The surface our binder covers is a stretch of loops and short strands on a thioredoxin family protein from Actinomycetota. The binder, an 87-residue minibinder, lies across it with its third and fourth helices and the loop between them.

Here is the target: MDITILHVPDCPNLDVARVRVREALDGLDLTASVREIEVTSAAEAARLGMAGSPTVLVDGRDPFGGQTPSVACRLYRNGTSVDGAPSVAALVEVLAS

And the starting binder: NNNAIRYSRGELKVMILEIAKGEDKERVERIKKLVKKALLSYDDPREATEFFMTFVDIAEEDLNGRIPMNLSDFILELDRIAEALAQ

Computed backbone of the complex, before any changes:
């Protein structure tokens, strides 16, 4: 299992995304390769599949349904709340499937 | 509460676009204060949550999901306030 965190330079939500991915993997007792790639252009976002920063790819696919490549910030909705990175619960759900 | 501060969708759209542009720092800070004051003006936290989610919906619609960092940071600030009110 390969996990890639795509992010823009100085993304304030990268640390949160990194920590939550590790928590989800630990909670599932999963071993995965985790890498972080800094994306600096719209063309690079399109080639790598970054639909806003941060984007989490699992085996090269975006499990959270990002469609439009973007170097802007990405908002993650969870009911009536909004976050700058996927929740641990959401990551557990997509990694366990 | 009859004293709740209510903005139309058109008014919120203008506020959101001004924050997103970020060109006039003093105006942006005034707009942020007005939005926070409105969020805090509701007696019922469910109404505050509806106001917050409407703000997010307009931002995503009008910016085609391309949320600049200054607006994203403000939306996350509003989320923390709305969550605190709901407890």
């Amino acid at each position: 299992m390969d996990i890639t965190i795509l992010h823009v330079p100085d993304c304030p939500n990268l640390d949160v995304a990194r920590v939550r991915v590790r928590e989800a993997l630990d909670g599932l007792d999963l071993t995965a390769s985790v890498r972080e790639i800094e994306v600096t252009s719209a063309a690079e976002a399109a080639r790598l599949g970054m639909a806003g920063s941060p984007t989490v790819l699992v085996d090269g696919r975006d499990p959270f349904g990002g469609q439009t490549p973007s170097v802007a910030c990405r908002l993650y909705r969870n009911g009536t709340s909004v976050d700058g990175a996927p929740s641990v619960a959401a990551l557990v759900e997509v990694l366990a499937s | 509460n009859n004293n709740a501060i209510r903005y139309s969708r058109g008014e919120l759209k203008v506020m959101i676009l001004e924050i997103a542009k970020g060109e006039d720092k003093e105006r942006v800070e005034r707009i942020k204060k007005l939005v926070k004051k409105a969020l805090l003006s509701y007696d019922d936290p469910r109404e505050a949550t509806e106001f917050f989610m409407t703000f997010v919906d307009i931002a995503e619609e009008d910016l085609n999901g391309r949320i600049p960092m200054n607006l994203s940071d403000f939306i996350l600030e509003l989320d923390r306030i709305a969550e605190a009110l709901a407890q």

Every structure and every effect on binding here comes from a computational prediction, with nothing measured. Each step alters the incumbent, the best design so far.

We begin with D79L, in binder helix 4. The aspartate touches target S81 and V82 and hydrogen-bonds to the V82 backbone. Where D79L is made, predicted affinity falls sharply, and the starting design stays. The variant cannot be reliably placed on the target, plausibly because a leucine side chain cannot make that hydrogen bond.

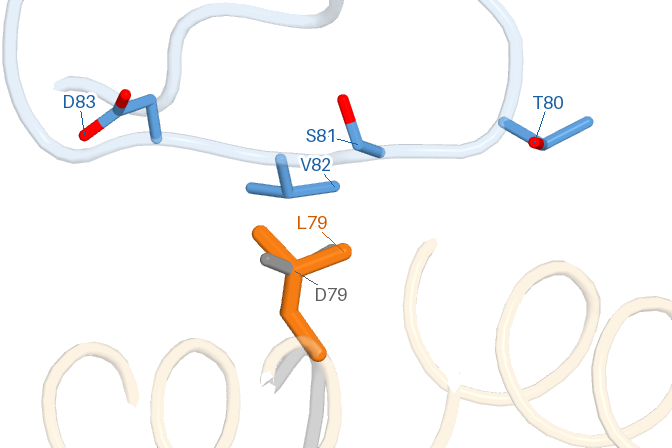
D79L, overlaid on the earlier pose, with the old side chain gray, the new one orange, and target T80, S81, V82 and D83 blue. In every panel, a dashed line is a polar contact in that particular model; the text follows the consensus of the predictions, so the two can differ.

Next is M69I, in helix 4, where methionine rests against target P12 and C73. Computed binding is weaker, so methionine stays. Isoleucine touches the same residues, leaving the loss unexplained by contacts, though its shorter, branched shape may fit less well.

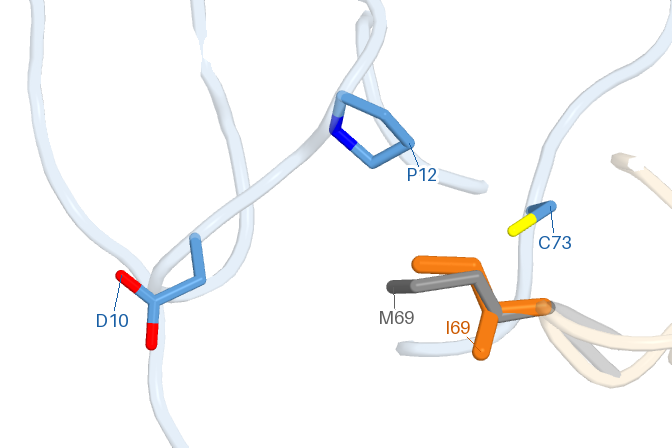
M69I beside target D10, P12 and C73.

M53L changes a helix 3 methionine that lies against target R77 and T80. It is likely a setback, and is dropped. Leucine keeps T80 but loses R77, suggesting that spanning both takes methionine's reach.

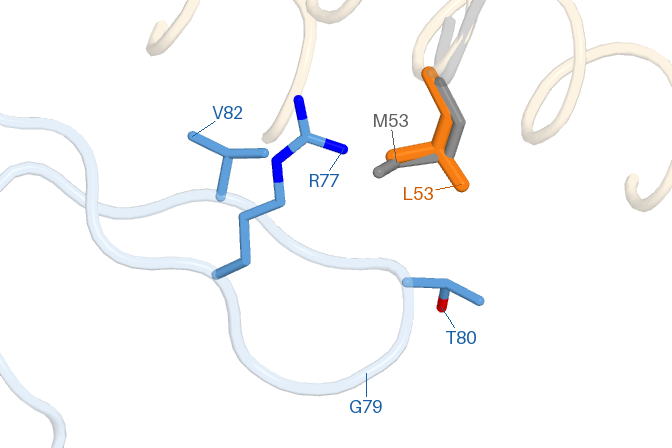
M53L with target R77, G79, T80 and V82.

Now take E60L+D79S. Binder E60, in helix 3, forms a salt bridge with target R77, while binder D79 bonds to the target's V82 backbone. Judged against the incumbent, the pair diminishes predicted binding and is set aside. Serine keeps the backbone bond, and binder E83 gains a hydrogen bond to target S81, but leucine only grazes R77. The lost salt bridge is a suspect, although this step alone cannot separate the changes.

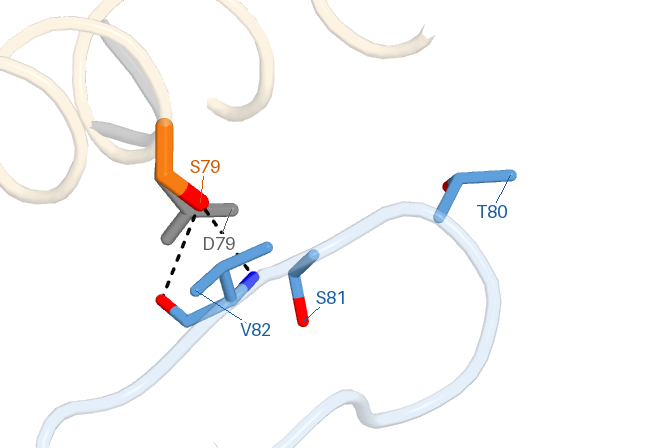
D79S, from E60L+D79S, near target T80, S81 and V82.

Then comes D79S alone, replacing the aspartate beside target S81 and V82. Modelled affinity climbs, and this becomes the incumbent. Serine holds the V82 backbone bond, and contacts appear from binder E60, I75 and E83 to target L75, V82 and S81, respectively. A smaller polar residue may let the helices settle closer. This also points to E60L as the liability in the previous step.

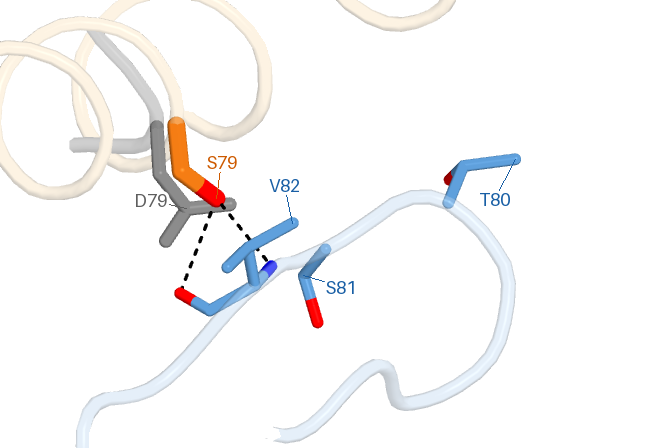
D79S alone, near target T80, S81 and V82.

E83K reverses the charge of the helix 4 glutamate that hydrogen-bonds to target S81. The computation gives much weaker binding, so glutamate stays. Lysine finds no lasting partner, and the backbone bond between binder I67 and target C73 is among the contacts lost elsewhere. The glutamate may help hold the whole binder in register.

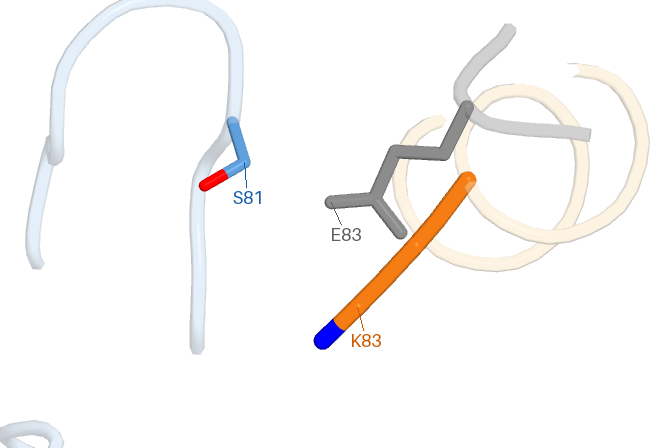
E83K opposite target S81.

V56W puts tryptophan in helix 3, where valine meets target V82. It is likely a major setback, and valine remains. No dependable bound arrangement emerges, probably because the large ring cannot fit where two small hydrophobic side chains meet.

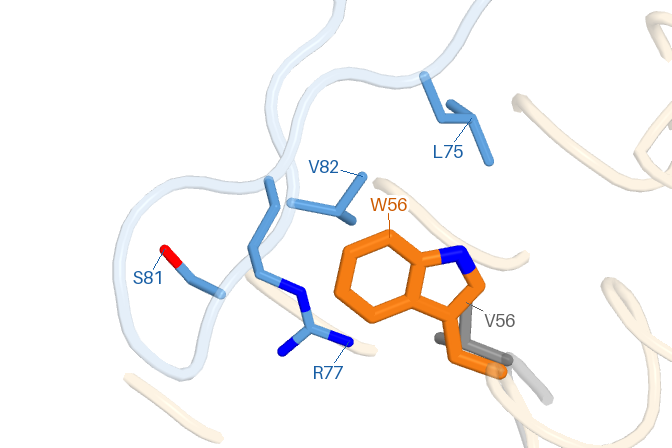
V56W among target L75, R77, S81 and V82.

P68I takes us into the binder's loop, where proline only brushes target C73. Against the incumbent, it confers greatly diminished predicted binding and is discarded. Isoleucine scarcely reaches target A72 and C73, and neighbouring binder I67 loses its backbone bond to C73. Proline's rigid ring probably shapes the loop for that bond.

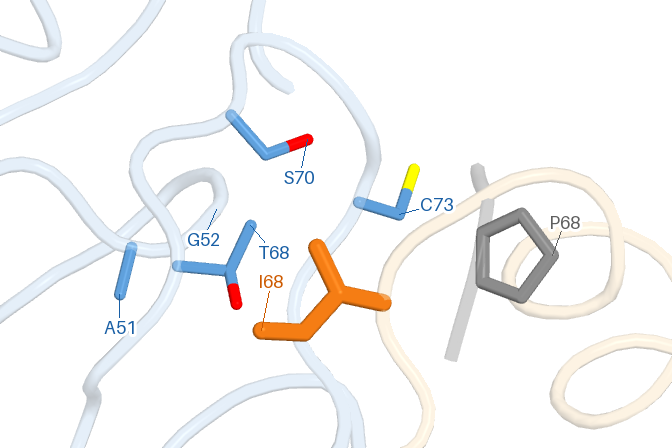
P68I, with the earlier binder overlaid on the new pose, near target T68, S70 and C73.

L76R changes a helix 4 leucine nestled against target V82, D83 and G84. With this change, expected affinity drops steeply, so leucine is kept. Arginine retains only the D83 contact. Having an acidic neighbour apparently cannot repay the loss of hydrophobic packing.

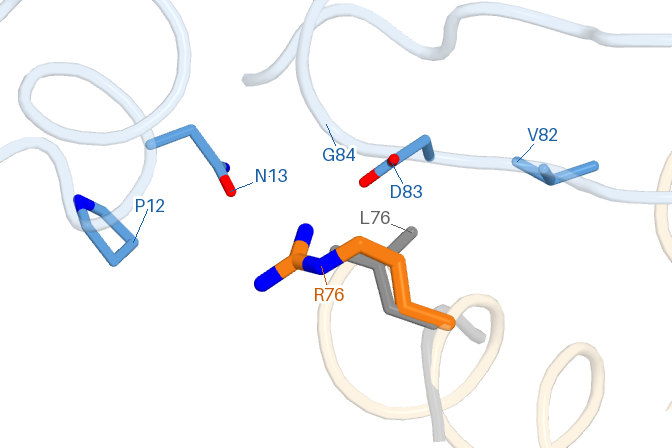
L76R with target P12, N13, V82, D83 and G84.

E60H returns to the binder glutamate that pairs with target R77 and now also touches target L75. Computed binding is far weaker, and the incumbent stands. The variant has no convincing placement. Histidine, mostly uncharged at neutral pH, is presumably a poor substitute in a salt bridge.

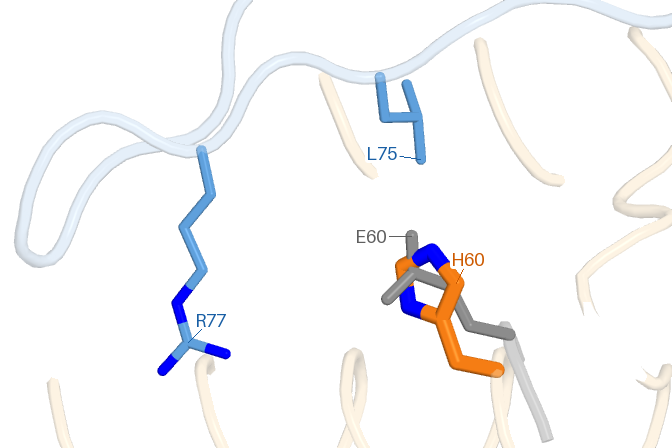
E60H facing target L75 and R77.

D57S+E60A replaces both helix 3 acids that pair with target R77. This is likely a large setback, and neither change is kept. Again the binder's position becomes uncertain. We cannot divide the blame, but leaving R77 without a negative partner is a reasonable explanation.

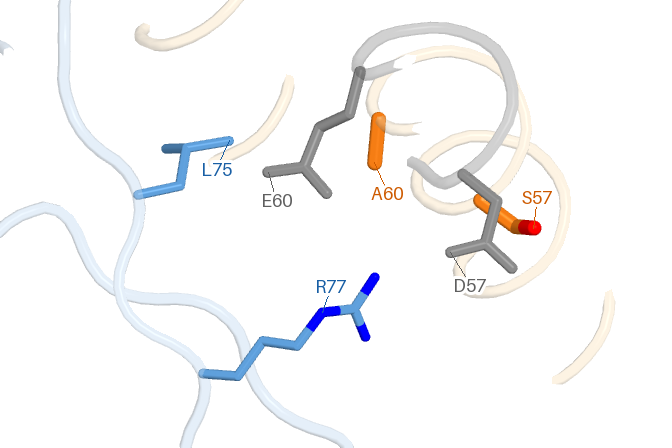
D57S+E60A facing target L75 and R77.

M69R revisits the binder methionine on target P12 and C73. Judged against the incumbent, it confers improved predicted binding and is carried forward with D79S. Arginine keeps both contacts and adds hydrogen bonds to the backbone of target P9 and D10. Its long, flexible stem probably mimics methionine as isoleucine could not, while its tip donates to the loop's carbonyl oxygens.

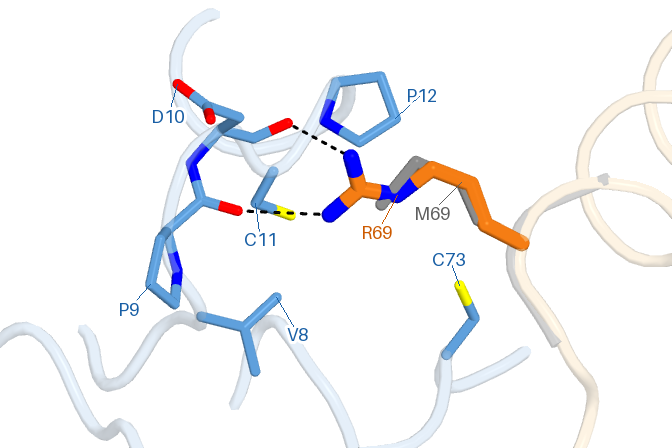
M69R alongside target V8 through P12, and C73.

I75Q changes the helix 4 isoleucine that touches target L75 and V82. Where it is made, predicted affinity plunges, so isoleucine stays. No trustworthy complex results. Burying a polar amide against those two hydrophobic side chains would likely cost it water without supplying new hydrogen bonds.

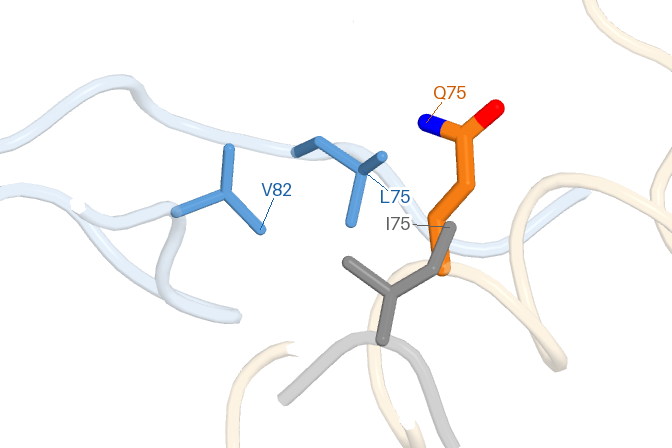
Binder change I75Q beside target L75 and V82.

S72K+E83H alters two helix 4 residues, the serine against target C73 and the glutamate bonded to target S81. Binding is computed to be much weaker, and the pair is dropped. With no reliable structure, the cause stays open, though the E83K result suggests that losing the glutamate contributes.

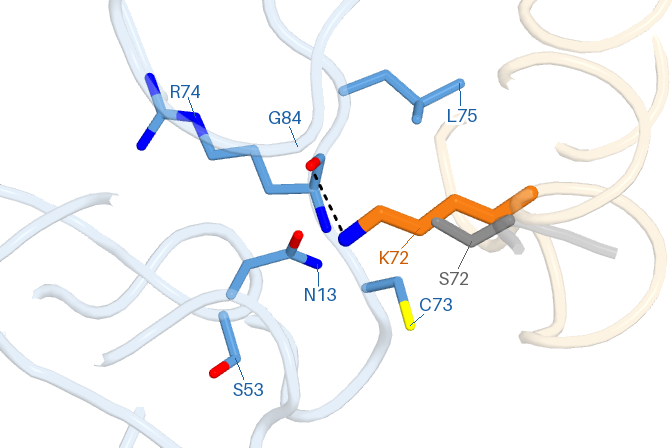
S72K, from S72K+E83H, near target N13, C73, R74 and L75.

Now consider I67Y+D73K. In the binder's loop, I67 bonds backbone to backbone with target C73 and touches target L75, while binder D73, in helix 4, just skims target P12. The pair is likely an improvement, and joins the incumbent. Tyrosine keeps the backbone bond and lies against both C73 and L75, whereas lysine makes no persistent contact. Binder R66 now reaches target S70, and binder S72 and L76 meet target L75, which binder E60 releases. The broad aromatic ring may fill this region better, but neither change is tested alone.

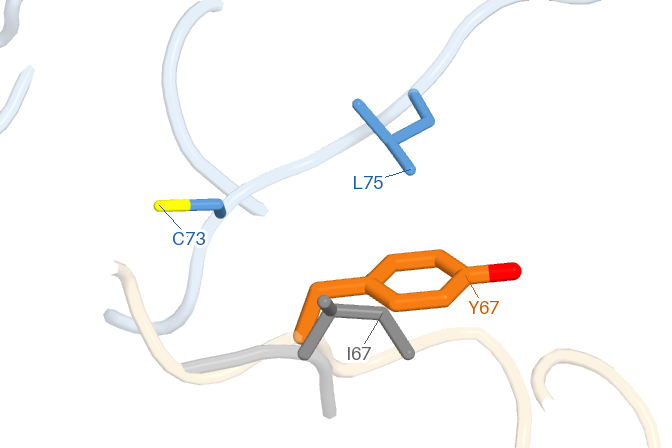
I67Y, from I67Y+D73K, with target C73 and L75.

E11Q+S72H combines a helix 1 glutamate that has no regular target contact with the helix 4 serine on target C73 and L75. Against the incumbent, predicted binding is about the same, so the pair is not adopted. Glutamine stays unengaged. Histidine keeps both contacts and bonds to the target's R74 backbone, and binder R80 gains a salt bridge with target D83. However, binder M53, I75 and L76 each lose some packing, so gains and losses may cancel.

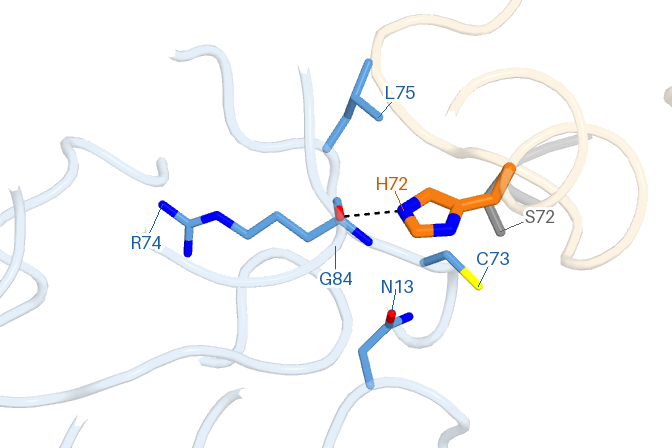
S72H, from E11Q+S72H, near target N13, C73, R74 and L75.

The best design overall therefore carries I67Y+M69R+D73K+D79S. It is predicted to bind far better than the starting binder, with a confidently modelled interface.

Here is its sequence: NNNAIRYSRGELKVMILEIAKGEDKERVERIKKLVKKALLSYDDPREATEFFMTFVDIAEEDLNGRYPRNLSKFILELSRIAEALAQ

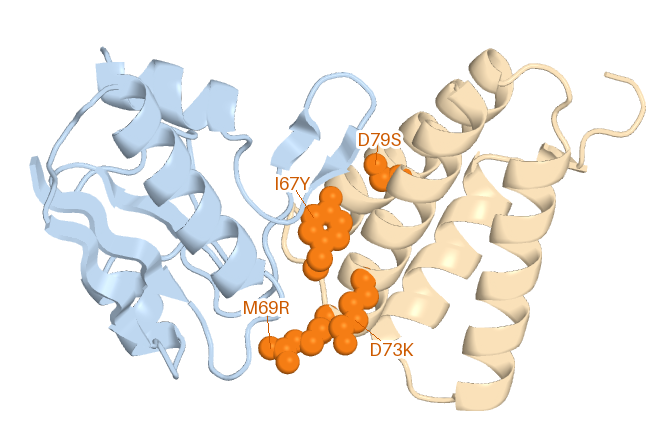
The final complex, with the target pale blue, the binder pale orange, and side chains that differ from the start as orange spheres.

So what does this target want? The predictions favor a hydrophobic centre over target L75 and V82, supplied by binder F52, V56, I75 and L76, with methionine at binder position 53 spanning target R77 and T80. Beside that centre, they favor the acids at binder positions 57 and 60 that pair with R77.

Around the edges, they favor hydrogen bonds: a small polar serine at binder position 79 for the target's V82 backbone, glutamate at 83 for target S81, and a long arginine at 69 for the backbone of target P9 and D10. In the binder's loop, they favor proline at 68 and the backbone bond from 67 to target C73, with tyrosine at 67 supported only in company with lysine at binder position 73.

On the binder, the predictions argue against great bulk at 56, a polar residue at 75, a positive charge at 76 or 83, and branched hydrophobic replacements at 53, 68, 69 or 79. They also argue against giving up the acid at 60, which every favored design keeps paired with target R77.